Engineer: The target is the bacterial mitomycin resistance protein: MNPDKVDRSRVSTHTDLPNIGKAGAKDLELLGIHTPEQLKSQCPFEMYARLCQQTATRHDPCVIDVFISITRFINGEAPRPWWAYTAERKQVLQDKQ

The starting minibinder is: SEEEEFLREARRLENQILAEIKRKGLSRRALMQKLSYHLRQAESYDDYIWILKGFLAFVRSIQ

Analyst: Every structure and binding outcome here is predicted, and none comes from measurement.

Engineer: What does proline in place of the binder's His38 do?

Analyst: It underperforms in silico. His38, in helix 2, lies against the target's Cys62 and Trp82 and hydrogen-bonds to that tryptophan. With proline, no reliable binding pose emerges, perhaps because it both removes those interactions and strains the helix.

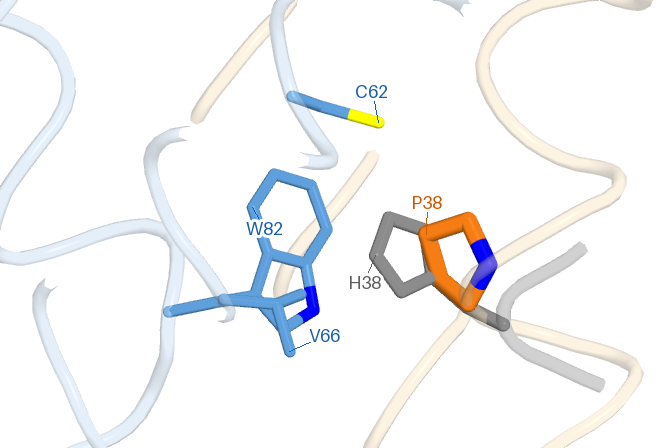
Proline in place of His38 near target Cys62 and Trp82, with the old side chain gray, the new one orange and target residues blue. Throughout, dashed lines are the polar contacts of just the one model drawn; a bond that most other predictions lack is treated as absent in the text.

Engineer: And tyrosine in place of Trp50, in the binder's helix 3?

Analyst: Predicted affinity is higher, so this becomes the incumbent, the design later rounds build on. Tryptophan touches the target's Asn2, Pro3, Pro81 and Trp83. Tyrosine keeps only Asn2 and Pro3 but adds a hydrogen bond to Asn2. A smaller ring with a polar tip may suit this spot better.

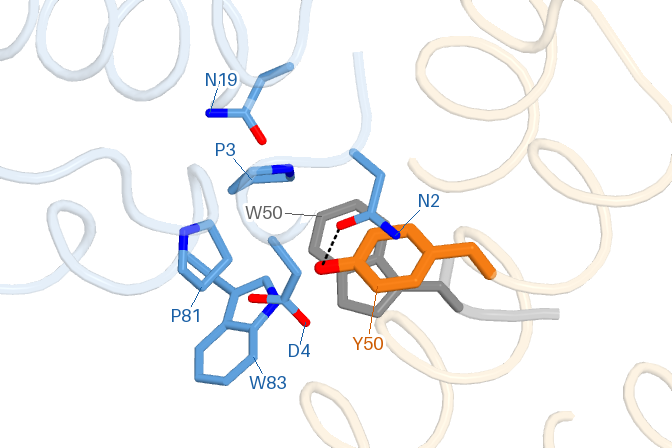
Tyrosine in place of Trp50, with target Asn2, Pro3, Pro81 and Trp83.

Engineer: What about lysine in place of the binder's His38?

Analyst: That is a far poorer predicted binder, with no dependable placement on the target. Lysine can donate hydrogen bonds, but its flexible, charged chain probably cannot reproduce the ring's fit against target Cys62 and Trp82. Since lysine suits helices, backbone strain alone is unlikely to explain this position's sensitivity.

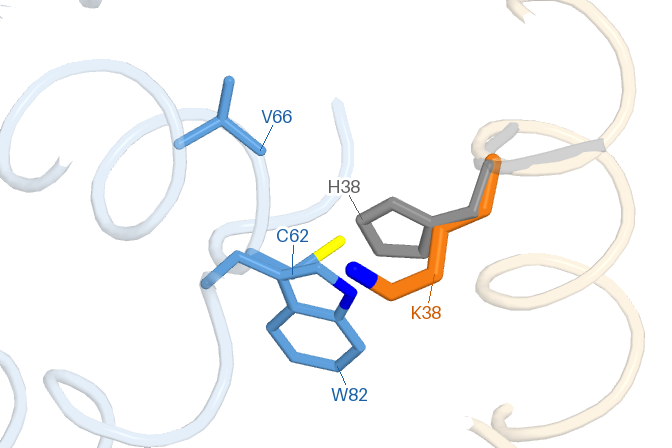
Lysine in place of His38, overlaid on the earlier design's pose beside target Cys62 and Trp82.

Engineer: How does tryptophan in place of the binder's Phe58 fare?

Analyst: It is expected to hurt greatly. Phe58, in helix 3, rests on the target's Trp82 and Trp83, whereas the variant has no convincing docked arrangement. The larger ring system may not fit against them.

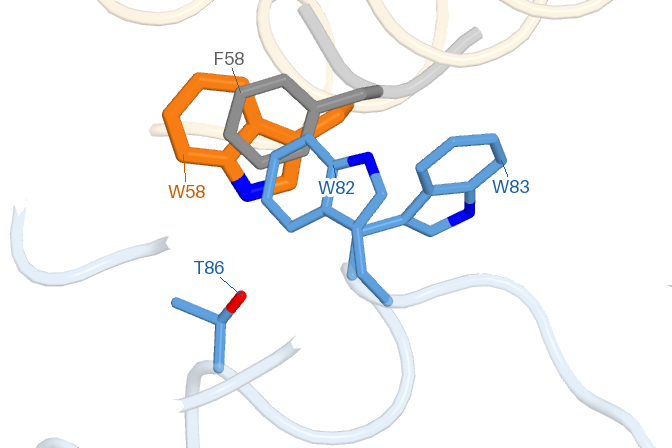
Tryptophan in place of Phe58, with target Trp82, Trp83 and Thr86.

Engineer: And tryptophan in place of Gln41, in the binder's helix 2?

Analyst: Predicted affinity is much lower. Glutamine hydrogen-bonds to the backbone of the target's Gly21 and Gly24, and with tryptophan the pose becomes uncertain. Glycines leave their backbone accessible to a slim amide, whose bonding a bulky indole probably cannot copy.

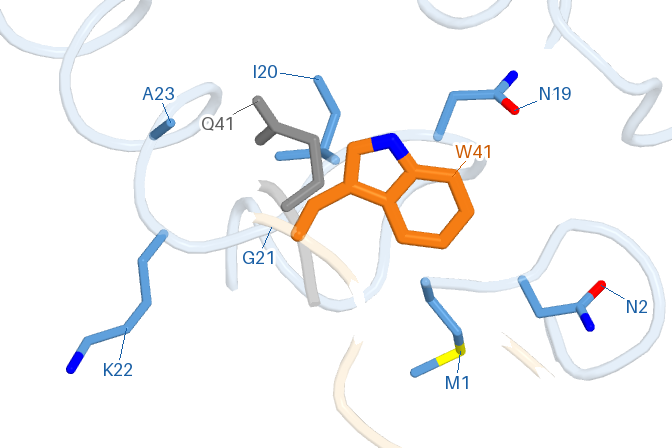
Tryptophan in place of Gln41, with the target stretch from Asn19 to Ala23.

Engineer: Suppose the binder takes histidine in place of Phe55 and tyrosine in place of Phe58?

Analyst: The pair underperforms in silico. Tyr58 still meets the target's Trp82 and Trp83, but His55 loses phenylalanine's contact with Trp82. That suggests helix 3 needs a hydrophobic ring at 55, though the two effects cannot be separated.

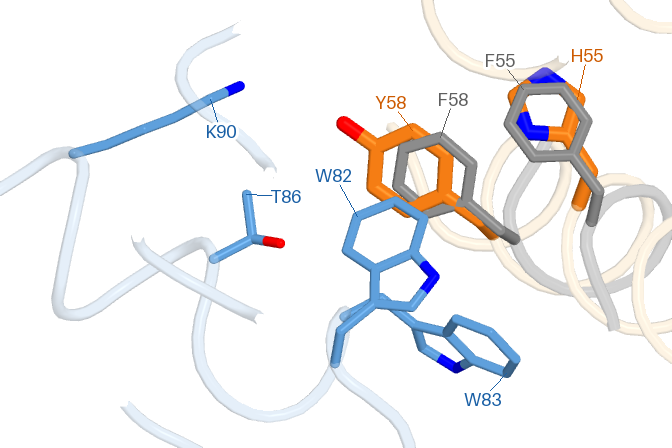
Histidine in place of Phe55 and tyrosine in place of Phe58, with target Trp82 and Trp83.

Engineer: What comes of tryptophan in place of the binder's Arg40?

Analyst: It is predicted to be strongly deleterious. Arg40, in helix 2, only grazes the target's Ala23, yet the variant cannot be placed reliably. So faint a contact does not explain the loss.

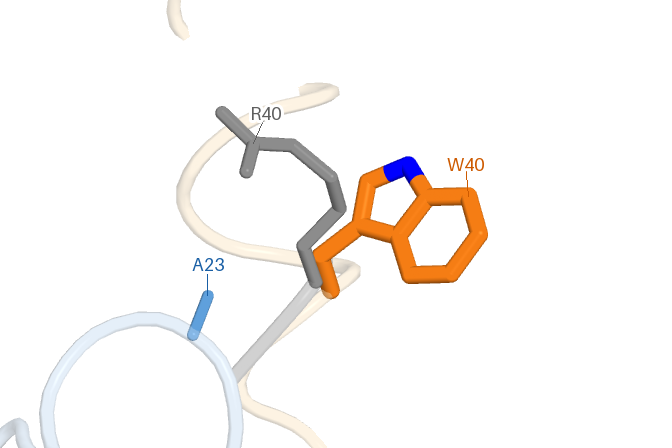
Tryptophan in place of Arg40, with target Ala23.

Engineer: How about valine in place of Phe55 with isoleucine in place of Phe58 on the binder?

Analyst: Together they make a much poorer predicted binder. The incumbent's rings cover the target's Trp82 and Trp83, while this variant finds no clear pose. Both replacements are hydrophobic, so greasiness alone seems insufficient. They lack flat aromatic faces, and their beta branching is less favorable in a helix.

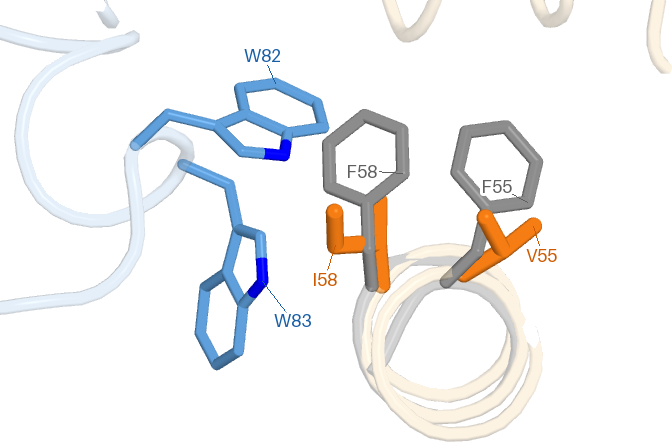
Valine in place of Phe55 and isoleucine in place of Phe58, overlaid on the earlier design's pose beside target Trp82 and Trp83.

Engineer: And methionine in place of the binder's Arg40, plus glutamate in place of its Asp47?

Analyst: This round underperforms badly in silico. Arg40 skims target Ala23, and Asp47, in helix 3, forms a salt bridge with target Lys5; the variant has no trustworthy pose. Glutamate keeps the charge, so its extra length may matter, or losing arginine may be the problem.

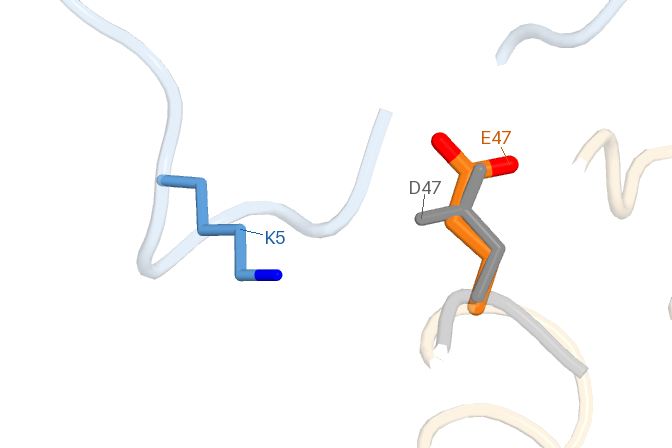
Glutamate in place of Asp47, with target Lys5.

Engineer: What if the binder has methionine in place of Glu14 and glutamine in place of Glu43?

Analyst: That outperforms the incumbent in silico, and both substitutions carry forward. Position 14, in helix 1, has no stable target contact either way, and loop residue 43 goes from resting on target Thr15 to brushing it. The binder's Lys34 also loses contact with target Trp82, and its Tyr50 loses the hydrogen bond to target Asn2, so that bond looks dispensable. These contacts do not explain the gain, though reduced negative charge might contribute.

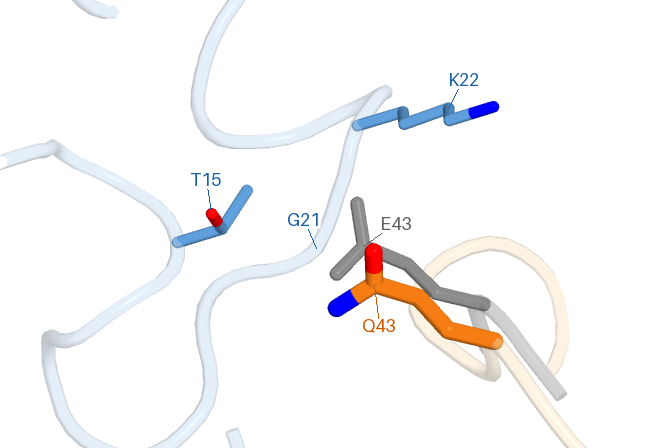
Glutamine in place of Glu43, with target Thr15, Gly21 and Lys22.

Engineer: What about phenylalanine in place of Gln41 and isoleucine in place of Ala57 in the binder?

Analyst: They are expected to hurt severely, and no credible complex results. Phenylalanine cannot make glutamine's hydrogen bonds to target Gly21 and Gly24. Isoleucine in helix 3 might also crowd target Trp83, which alanine lightly touches. Either could be responsible.

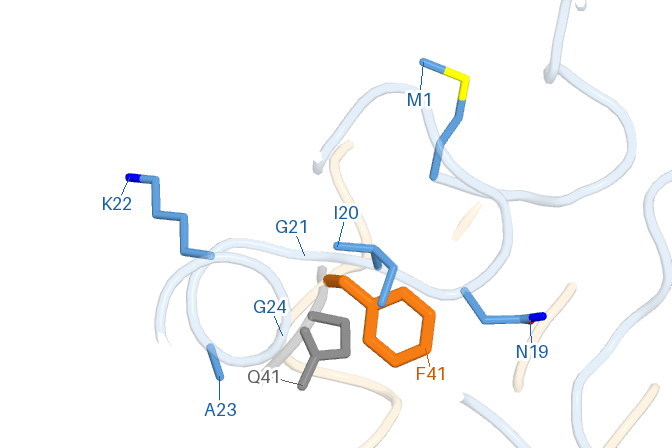
Phenylalanine in place of Gln41, with the target stretch from Asn19 to Gly24.

Engineer: And arginine in place of the binder's Tyr37, alongside threonine in place of its Tyr50?

Analyst: Predicted affinity is far lower. Tyr37, in helix 2, leans on target Val63, and Tyr50 on target Asn2 and Pro3. Without the two rings the pose is unresolved. A charged chain and a short polar one probably cover these surfaces poorly, but neither is tested alone.

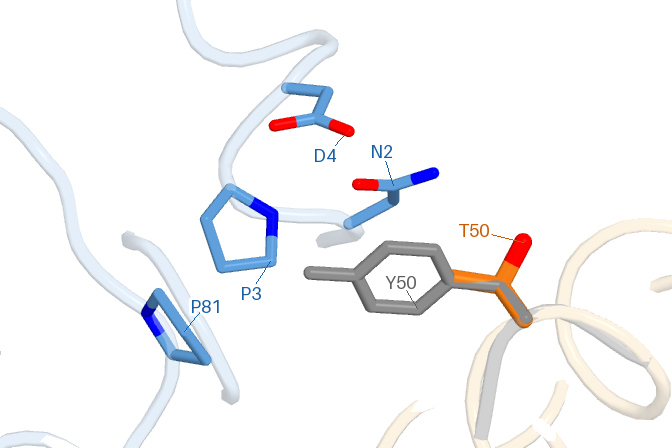
Threonine in place of Tyr50, overlaid on the earlier design's pose beside target Asn2 and Pro3.

Engineer: What does serine in place of the binder's Gly54 do?

Analyst: It gives a far better predicted binder and becomes the incumbent. Position 54, in helix 3, keeps its backbone hydrogen bond to target Trp83, and serine adds a side-chain bond to the same residue. The binder's Gln43 also settles against target Thr15. The hydroxyl seems small enough to bond without crowding, and replacing glycine may steady the helix.

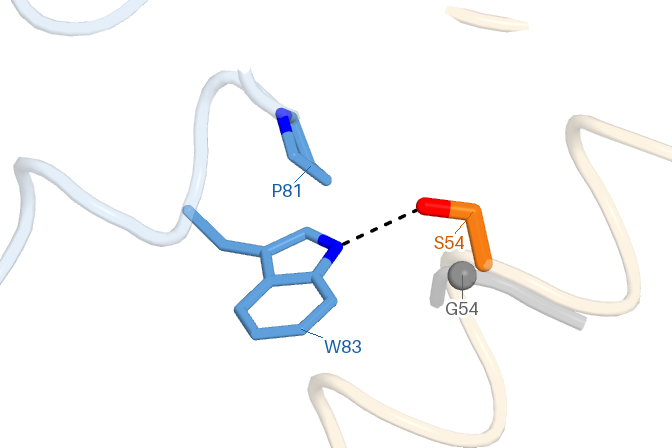
Serine in place of Gly54, with target Pro81 and Trp83.

Engineer: And arginine in place of Gln33, in the binder's helix 2?

Analyst: It is predicted to be neutral and is not kept. Neither side chain consistently reaches the target, so the added charge apparently finds no partner.

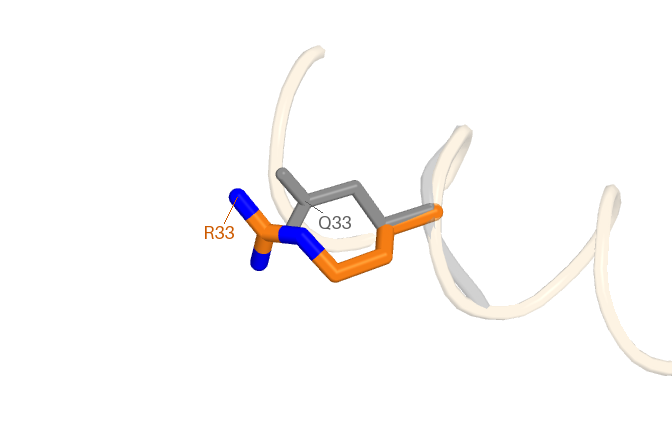
Arginine in place of Gln33, with no target residue close enough to draw.

Engineer: How does leucine in place of the binder's Gln41 compare?

Analyst: It underperforms by a wide margin in silico, leaving the binding mode uncertain. Leucine is near glutamine's size but its side chain cannot hydrogen-bond to target Gly21 and Gly24. The missing amide, more than bulk, is therefore the likely common problem at this position.

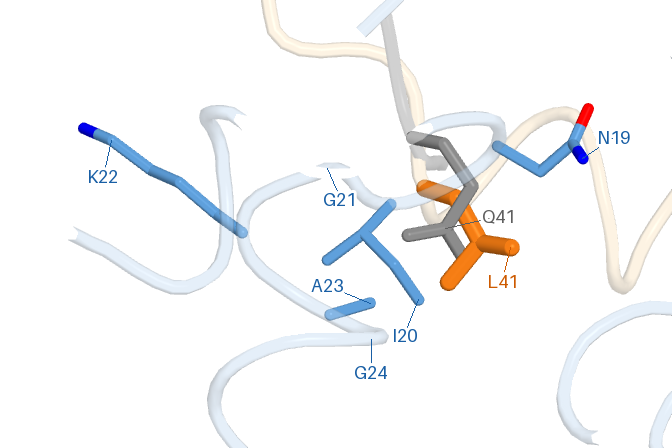
Leucine in place of Gln41, with target Gly21, Gly24 and their neighbors.

Engineer: What about arginine in place of the binder's Glu3?

Analyst: Predicted affinity is about the same, so the incumbent stays. This helix 1 position makes no lasting target contact with either charge.

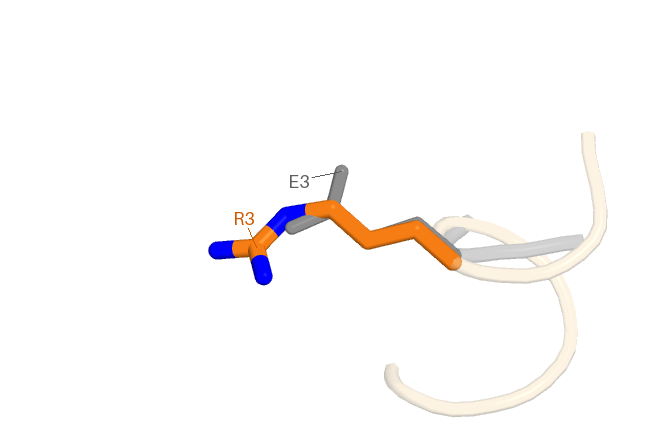
Arginine in place of Glu3, with no target residue within drawing range.

Engineer: And arginine in place of the binder's Lys22?

Analyst: It is expected to neither help nor hurt, and is left out. The substitution preserves a positive charge in helix 1, where neither residue steadily engages the target.

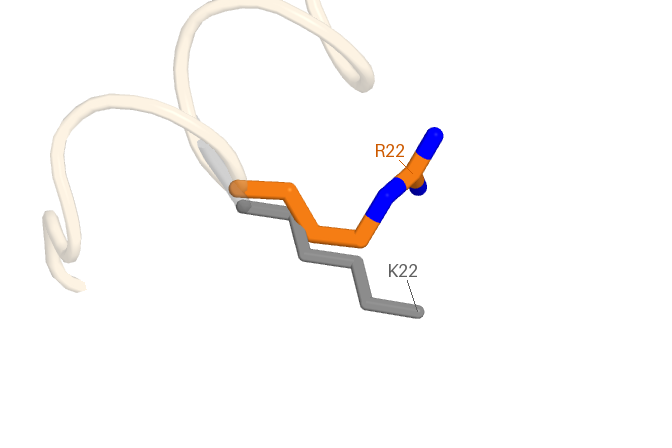
Arginine in place of Lys22, with no target residue near enough to show.

Engineer: Which design comes out best overall?

Analyst: The one carrying Met14, Gln43, Tyr50 and Ser54, a far better predicted binder than the start, with a confidently modelled interface: SEEEEFLREARRLMNQILAEIKRKGLSRRALMQKLSYHLRQAQSYDDYIYILKSFLAFVRSIQ

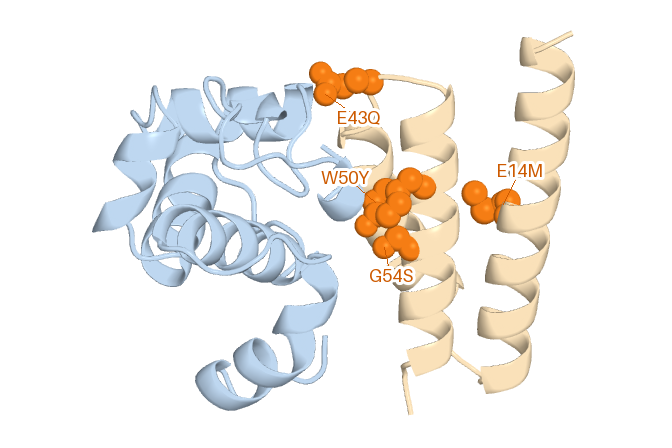
The final complex, with the target pale blue, the binder pale orange and side chains that differ from the start as orange spheres.

Engineer: So what does this target want from a binder?

Analyst: The predictions favor an interface built around the target's Trp82 and Trp83. On binder helix 3, that means phenyl rings at 55 and 58, a small hydrogen-bonding serine at 54 and Ala57 alongside, with Tyr50 covering target Asn2 and Pro3.

On helix 2, they favor the ring of His38 against target Cys62 and Trp82, and the amide of Gln41 at the backbone of target Gly21 and Gly24. The modelled interface also retains Tyr37 on target Val63 and a salt bridge from Lys34 to target Asp60, though neither contribution is isolated.

They disfavor hydrophobic replacements at binder position 41, proline or lysine at 38, tryptophan at 58, and stripping aromatic rings from the interface. Arg40 is safest left alone, since both variants lacking it fare much worse. Adding arginine at positions that do not engage the target brings no predicted benefit.